Mutating an antibody Fv against a cyanobacterial Hfq-related protein

The binder covers the N-terminal stretch of this Hfq-related domain-containing protein from Cyanobacteriota: a loop and the helix that follows it. All structures and binding changes here are computed from predicted interfaces, and none is measured.

Target: MTAQLDITSPTIRRLHNSIKEKQEIEVKLLTGDEIKGKVKWVDTQCLCVGEPGESPDTIIWHHAIAFVKC

Starting Fv: VH: QVQLVQSGAEVKKPGSSVKVSCKASGGTFSDYLVSWVRQAPGQGLEWMGGIVPTLDITNYAQKFQGRVTITADESTSTAYMELSSLRSEDTAVYYCAREGYYQYDLSDLVWGKGTTVTVSS VL: QSVLTQPPSVSAAPGQKVTISCSGSSSNFGYYGGSWYQQLPGTAPKLLIYDNNKRPSGIPDRFSGSKSGTSATLGITGLQTGDEADYYCGTYDNSLNWLYVFGGGTKLTVL

In silico complex, binder last:
């Protein structure tokens, strides 16, 4: 079975909406670090935050996230 | 107002496949989740799977995994459901339904009228 | 057995009130909002209630919904003969076996 994003998940649908709307979000990591930026993509393991069309990208593993404020 | 226009009734033999279409008339599937739901005679509703065509992501109910394939063509605003290895138990009315994906609310939900598939030998 | 449990039938006289229950679990109603669908004979289902208690445009306020814990309830007041139909609850489920689930359905008879 190939794992895919759960399109019925409210979390995934909300993150996809943030990408579509180019919304600034705040990610709090379990380390205590805070990352602010726009979501560029999400996959089954990671969230990518950065400015569309620019570098650098910040790739965050889902399991390292305490919460997302959006 | 959008209407979901489904393909016509099908009569199939066991072991064959069926492919049902669902066209958005007066609308699109952009920004939507398209689901397939079936209902056997005298039975309840059963969710089979769904697709977000813009993202090309599909999900299937575990019961149908391996037998069902859901696809979409954004250029024609048409979604498809193909069910293989048909059995008599697959005799049912097959519905498509469209709901808004990004807004996470069902206020925009529309159902097709259904496609009757009869599997008999 | 259906993941969401509904009584198989209910009945009441015109003008009366009826409620239809839907019992779920922590993997569905414990996390997600519920919906109710009406299916008139020979027709496709129609959304009556979403997000526990919200009505789409065009649904009269004699249809109401609520959720408490892991159970959902549909209420119908002022029953009319045209309300005779099958009613289904539905919601998302996070148990990995089911992504969206329906109840087994309740047949409403108006006598």
């Amino acid at each position: 079975m190939t794992a895919q994003l759960d399109i019925t998940s409210p979390t995934i649908r909300r993150l996809h909406n943030s990408i579509k709307e180019k919304q600034e979000i705040e990610v709090k990591l379990l380390t205590g670090d805070e990352i602010k930026g726009k979501v560029k993509w999400v996959d089954t393991q990671c969230l990518c935050v950065g400015e569309p069309g620019e570098s650098p990208d910040t790739i965050i593993w889902h399991h390292a996230i305490a919460f997302v404020k959006c | 107002q959008v209407q979901l226009v489904q393909s016509g009734a099908e009569v199939k033999k066991p072991g064959s496949s069926v492919k049902v279409s669902c066209k958005a008339s007066g609308g699109t599937f952009s920004d939507y989740l398209v689901s397939w739901v079936r209902q056997a005679p005298g039975q309840g509703l059963e969710w089979m799977g769904g697709i977000v065509p813009t993202l090309d992501i599909t999900n299937y109910a575990q019961k149908f995994q391996g037998r069902v394939t859901i696809t979409a063509d954004e250029s024609t605003s048409t979604a498809y459901m193909e069910l293989s290895s048909l059995r008599s138990e697959d005799t049912a009315v097959y519905y498509c339904a469209r709901e808004g994906y990004y807004q996470y609310d069902l206020s925009d939900l529309v159902w097709g009228k259904g496609t009757t598939v009869t599997v008999s030998s | 057995q259906s993941v969401l449990t509904q009584p198989p039938s209910v009945s009441a006289a015109p003008g009366q009130k009826v409620t239809i229950s839907c019992s779920g679990s922590s993997s569905n109603f414990g996390y997600y909002g519920g919906s109710w669908y009406q299916q008139l004979p020979g027709t496709a289902p129609k959304l009556l209630i979403y997000d526990n208690n919200k009505r789409p445009s065009g649904i009269p306020d004699r249809f109401s919904g609520s959720k408490s814990g892991t159970s959902a309830t549909l209420g119908i007041t002022g029953l009319q003969t045209g309300d005779e139909a099958d009613y289904y609850c539905g919601t998302y489920d996070n148990s990995l076996n089911w992504l969206y689930v329906f109840g087994g359905g309740t047949k409403l008879t108006v006598l």

Numbering runs sequentially along each chain, without an antibody numbering scheme. The target's loop presents Gln4 through Ser9, including hydrophobic Ile7, and its helix presents Pro10, Arg13, His16, Asn17 and Lys20. The starting Fv is the initial running best.

Carrying light-chain p.Tyr92Gly and p.Leu99Gln, the binder is predicted to bind less well than the running best. In CDR-L3, Tyr92 rests against target Thr8 and hydrogen-bonds to Arg13, while Leu99 grazes Asp6 and Thr8. Neither replacement keeps a steady contact. Losing the tyrosine plausibly outweighs new contacts elsewhere with target Gln4 and Asp6, though the mutations are not separated.

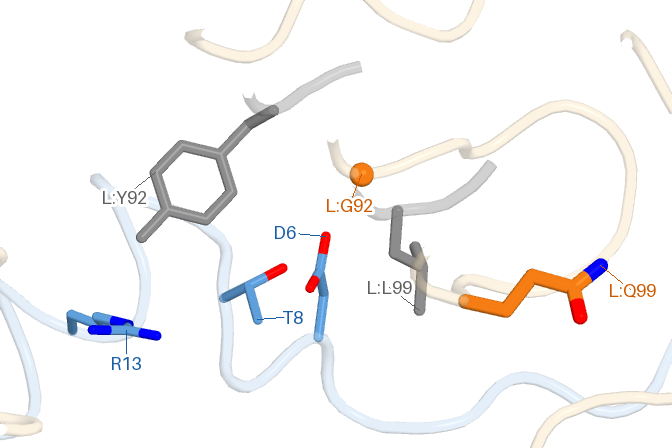
Light-chain p.Tyr92Gly and p.Leu99Gln near target Asp6, Thr8 and Arg13, with old side chains gray, new ones orange and target residues blue. Here and below, any dashes link polar atoms that lie close in one sampled model; the text follows the consensus of the predictions, so the two can differ.

Heavy-chain p.Asn59Phe and p.Tyr104Asp with light-chain p.Tyr32Val appear to impair predicted binding severely. Asn59 in CDR-H2 hydrogen-bonds to the backbone of target Leu5 and Ile7, which a phenylalanine side chain cannot do. Both tyrosines cover target Pro10, and Tyr104 also covers Arg13. The mutant has no reliable pose, so its contacts cannot apportion the loss.

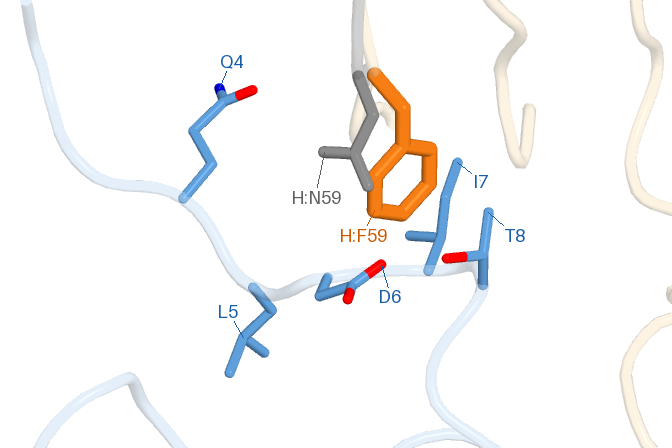
Heavy-chain p.Asn59Phe, overlaid on the earlier pose, beside target Gln4 through Thr8.

Per the model, heavy-chain p.Gly50Phe, p.Thr58Ile and p.Tyr102Gly probably impair recognition greatly. Gly50 and Thr58 in CDR-H2 only brush target Ile7 and Gln4, respectively, whereas Tyr102 in CDR-H3 lies along His16, Asn17 and Lys20. No convincing pose emerges. Stripping that ring from the helix could be responsible, as could crowding at position 50.

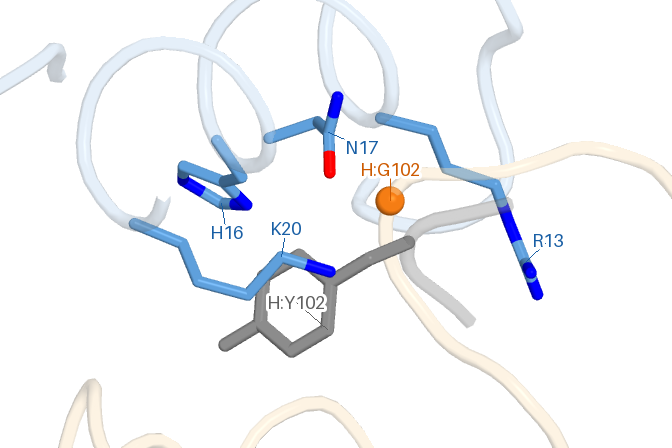
Heavy-chain p.Tyr102Gly with target Arg13, His16, Asn17 and Lys20.

With heavy-chain p.Ile57Ala and light-chain p.Asn94Gln and p.Leu99Gln in place, modelled binding is stronger than for the running best. Alanine retains little of Ile57's packing against target Ile7, and neither glutamine makes a steady contact.

The loop's partners change, however. Heavy-chain Tyr101 and light-chain Tyr32 gain hydrogen bonds to the backbone of target Ile7 and Thr8, respectively. Heavy-chain Asn59 trades its backbone bonds for one to Thr8, and heavy-chain Leu33 stops packing against Ile7. Less bulk may let the loop settle differently, but no single mutation can be credited. All three are kept, and the return of p.Leu99Gln points toward p.Tyr92Gly as the earlier problem.

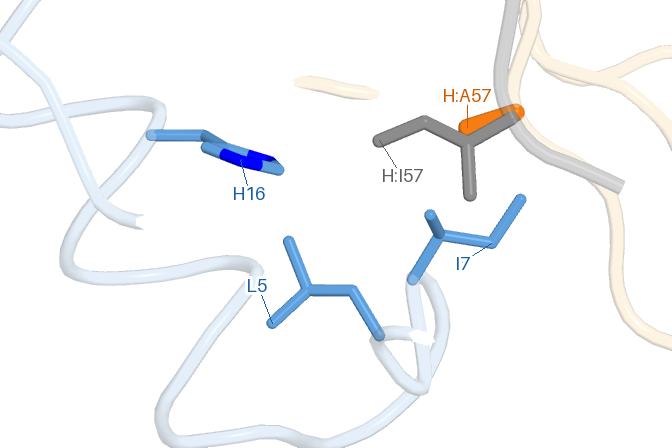
Heavy-chain p.Ile57Ala with target Leu5, Ile7 and His16.

The heavy-chain p.Gly50Ser mutant should, by prediction, bind more tightly than the running best. Serine, like glycine, only skims target Ile7, so the benefit looks indirect. Heavy-chain Asn59 exchanges its Thr8 bond for one to the target's Leu5 backbone, while light-chain Tyr31 and Asn97 pick up packing against Pro10 and Asp6, respectively. Ser50 is carried forward.

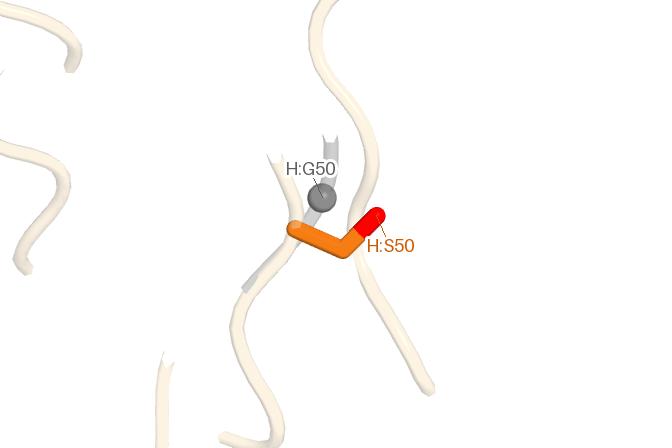
Heavy-chain p.Gly50Ser, with no target residue near enough to draw.

Upon heavy-chain p.Leu55Lys, p.Asn59Glu and p.Tyr102Arg, the complex is expected to form far less readily. Leu55 and Tyr102 both contact target His16, and Asn59 grips the loop backbone. The mutant cannot be placed with confidence. Charge is a plausible cause: Glu59 would sit by target Asp6, and Arg102 by Lys20.

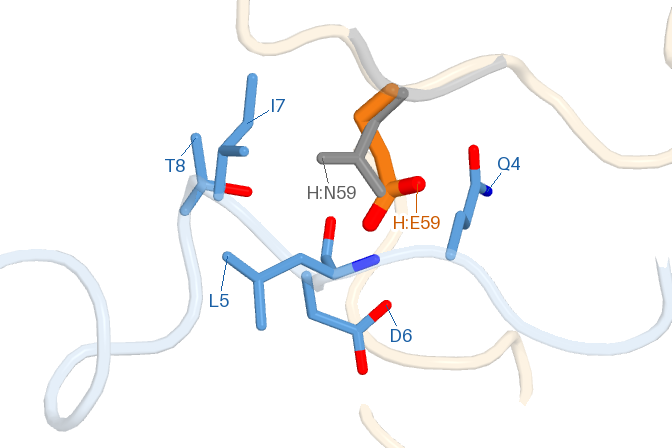
Heavy-chain p.Asn59Glu, overlaid on the earlier pose, beside target Gln4 through Thr8.

Carrying light-chain p.Asn28Ser and p.Trp98Tyr, the binder has better predicted binding than the running best. Position 28 in CDR-L1 has no steady contact either way. In CDR-L3, Tyr98 keeps tryptophan's backbone hydrogen bond to target Thr8 and its packing against Ser9 and Pro10, but no longer packs against Thr8. The contacts do not explain the gain. Both mutations join the running best.

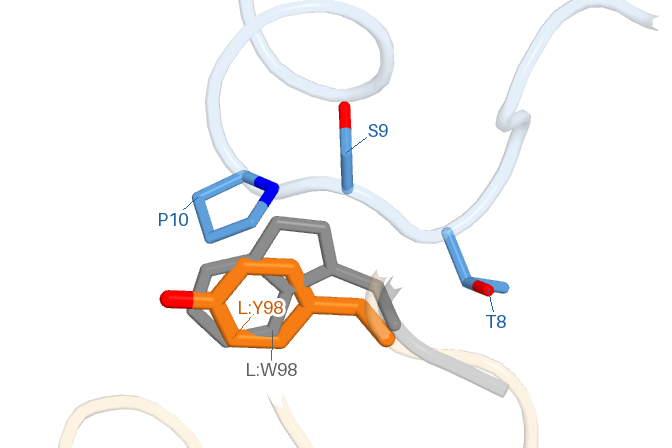
Light-chain p.Trp98Tyr with target Thr8, Ser9 and Pro10.

Heavy-chain p.Leu106Tyr appears to weaken computed binding sharply. Neither residue steadily touches the target, so direct contacts offer no explanation. The larger ring may disturb the shape of CDR-H3, which supplies much of the interface.

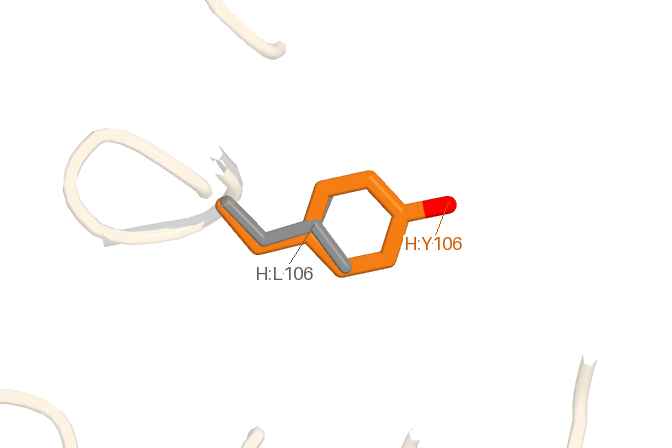
Heavy-chain p.Leu106Tyr, with the old binder overlaid on the new pose and no target residue near enough to draw.

Per the model, heavy-chain p.Tyr101His with light-chain p.Tyr31Phe probably damages recognition badly. Tyr101 bridges the target's loop and helix, packing against Ile7, Arg13 and His16 and hydrogen-bonding to all three. Tyr31 rests on target Pro10. The mutant yields no trustworthy pose. Phenylalanine preserves the ring at 31, so the shorter, more polar histidine is the likelier cause, though untested alone.

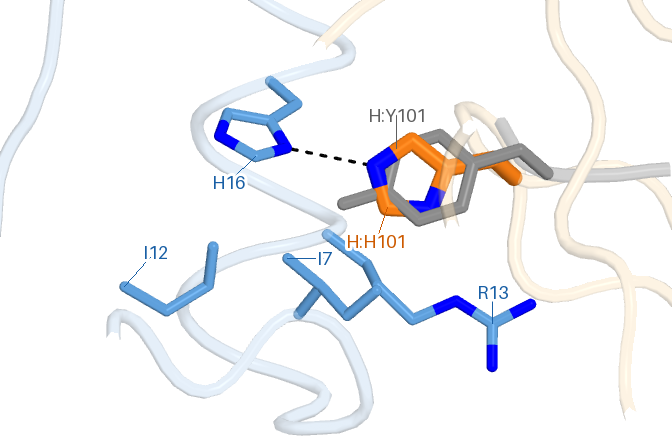
Heavy-chain p.Tyr101His with target Ile7, Ile12, Arg13 and His16.

With heavy-chain p.Tyr104Leu in place, predicted binding is much weaker than for the running best. Leucine still meets target Arg13 and also reaches Arg14, but a flat aromatic ring probably suits arginine's guanidinium group better. Although some contacts appear elsewhere, heavy-chain Leu55 leaves target His16, and heavy-chain Asn59 loses Gln4 and its bond to the Leu5 backbone.

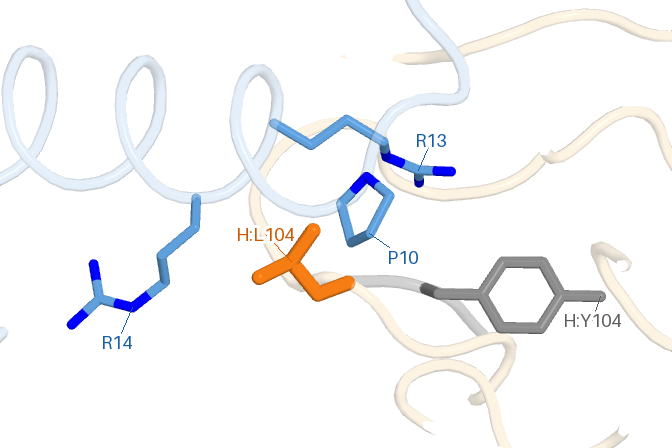
Heavy-chain p.Tyr104Leu with target Pro10, Arg13 and Arg14.

The mutant with heavy-chain p.Leu33Asp and p.Asn59Ser should bind far less tightly than the running best, according to the model. Leu33 in CDR-H1 lightly touches target Ile7 and Thr8, so aspartate would put a charge beside a hydrophobic side chain. Serine may be too short to reproduce Asn59's bonds to the loop backbone. With no dependable pose, both ideas remain inferences.

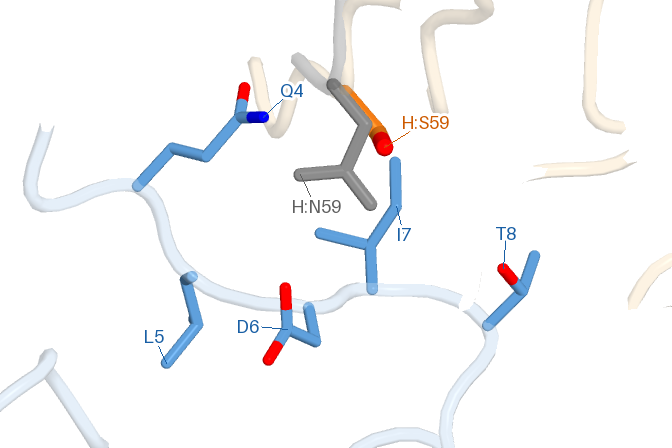
Heavy-chain p.Asn59Ser, overlaid on the earlier pose, beside target Gln4 through Thr8.

Upon heavy-chain p.Asn59Gly and p.Tyr104Arg, the complex is predicted to form much less readily. Gly59 loses asparagine's hydrogen bonds and only grazes target Gln4 and Ile7. Arg104 makes no steady contact, perhaps because target Arg13 repels it. The backbone bond to target Gln4 passes from heavy-chain Tyr60 to Thr58, but the hold on both loop and helix is reduced.

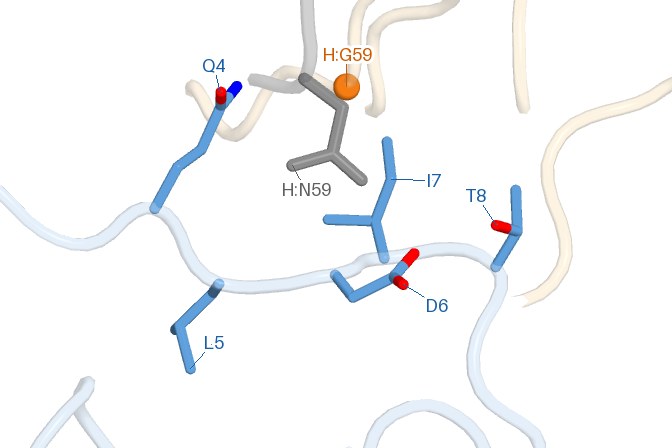
Heavy-chain p.Asn59Gly beside target Gln4 through Thr8.

Carrying heavy-chain p.Gly100Asp and light-chain p.Asn53Asp, the binder is about level with the running best in predicted binding. Position 100 in CDR-H3 bonds to target Arg13 through its backbone, which aspartate preserves without adding a salt bridge. Position 53 in CDR-L2 has no steady contact before or after. Neither mutation is kept.

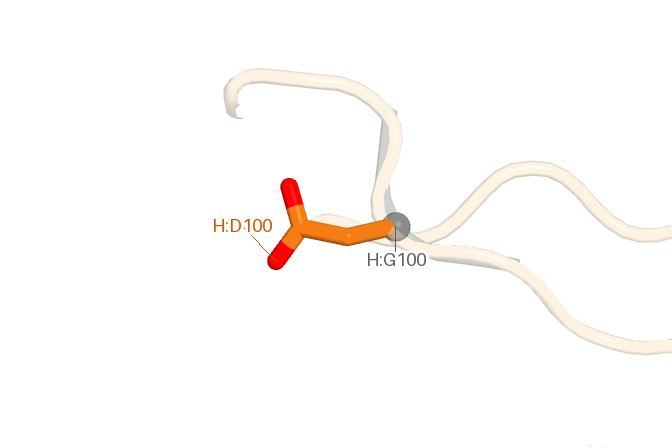
Heavy-chain p.Gly100Asp, with no target residue near enough to draw.

Heavy-chain p.Gly100Tyr with light-chain p.Tyr31Gln appears to reduce modelled binding greatly. Tyr100 retains the backbone bond to target Arg13, but Gln31 gives up the packing against Pro10. Heavy-chain Asn59 also swaps its bonds to the target's Leu5 and Ile7 backbone for ones to Asp6 and Thr8. Either the lost ring or the added bulk could be responsible.

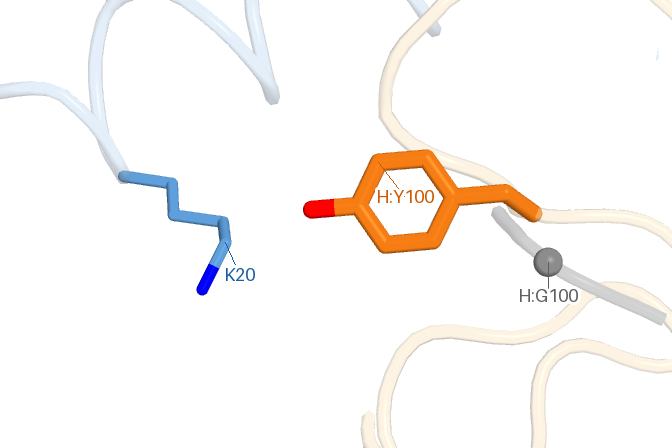
Heavy-chain p.Gly100Tyr with target Lys20.

Per the model, heavy-chain p.Ser50Phe and p.Asn59Tyr probably impair recognition severely. Phe50 now packs against target Ile7 and Thr8. Tyr59 bonds to Gln4 and the Leu5 backbone but loses asparagine's bond to Ile7. The pose shifts, and heavy-chain Gly100 and Tyr101 lose their backbone bonds to target Arg13. Extra bulk at the loop seems to cost the grip on the helix.

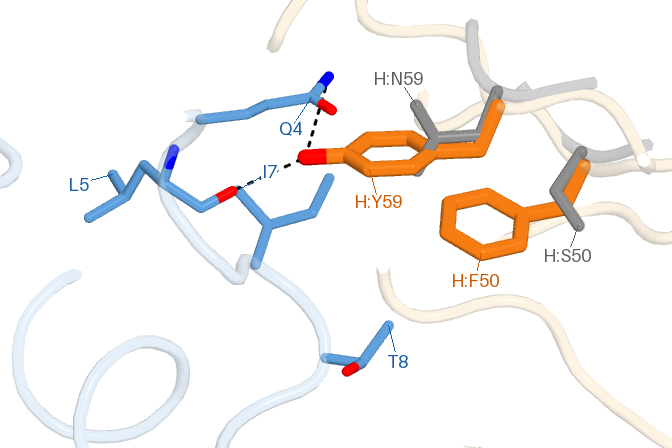
Heavy-chain p.Asn59Tyr and p.Ser50Phe near target Gln4, Leu5, Ile7 and Thr8, with the old binder overlaid on the new pose.

The best design overall carries heavy-chain p.Gly50Ser and p.Ile57Ala and light-chain p.Asn28Ser, p.Asn94Gln, p.Trp98Tyr and p.Leu99Gln. Its predicted binding is far better than the start's, with moderate confidence in the interface.

Final Fv: VH: QVQLVQSGAEVKKPGSSVKVSCKASGGTFSDYLVSWVRQAPGQGLEWMGSIVPTLDATNYAQKFQGRVTITADESTSTAYMELSSLRSEDTAVYYCAREGYYQYDLSDLVWGKGTTVTVSS VL: QSVLTQPPSVSAAPGQKVTISCSGSSSSFGYYGGSWYQQLPGTAPKLLIYDNNKRPSGIPDRFSGSKSGTSATLGITGLQTGDEADYYCGTYDQSLNYQYVFGGGTKLTVL

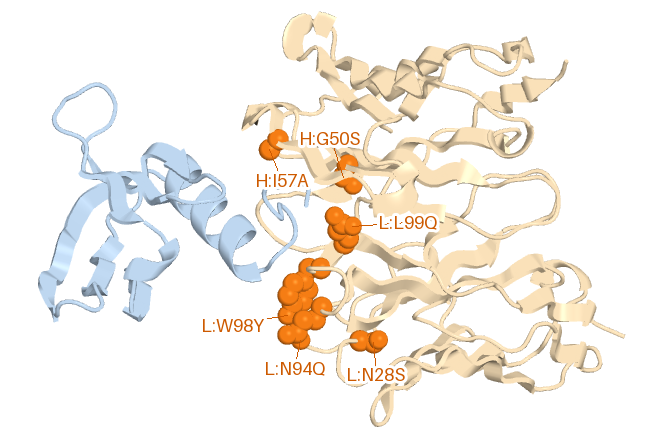
The final complex, with the target pale blue, the binder pale orange and side chains differing from the start as orange spheres.

Along the target's helix, the predictions favor tyrosines: heavy-chain Tyr101 spanning Ile7, Arg13 and His16, heavy-chain Tyr102 over His16, Asn17 and Lys20, heavy-chain Tyr104 on Arg13, and light-chain Tyr31, Tyr32 and Tyr98 around Pro10. Only Tyr104 is tested alone. Heavy-chain Glu99 and Asp31, never varied, form salt bridges with target Arg13 and Lys20, respectively.

At the target's loop, the predictions favor heavy-chain Asn59 bonding to the backbone, small residues at heavy-chain 50 and 57, and light-chain Tyr92 against Thr8. Every mutant replacing Asn59 fares far worse in the model, though always with other mutations present. The predictions argue against bulky rings at heavy-chain 50, 59 and 106, positive charges facing the basic helix, and removing the tyrosines that cover it.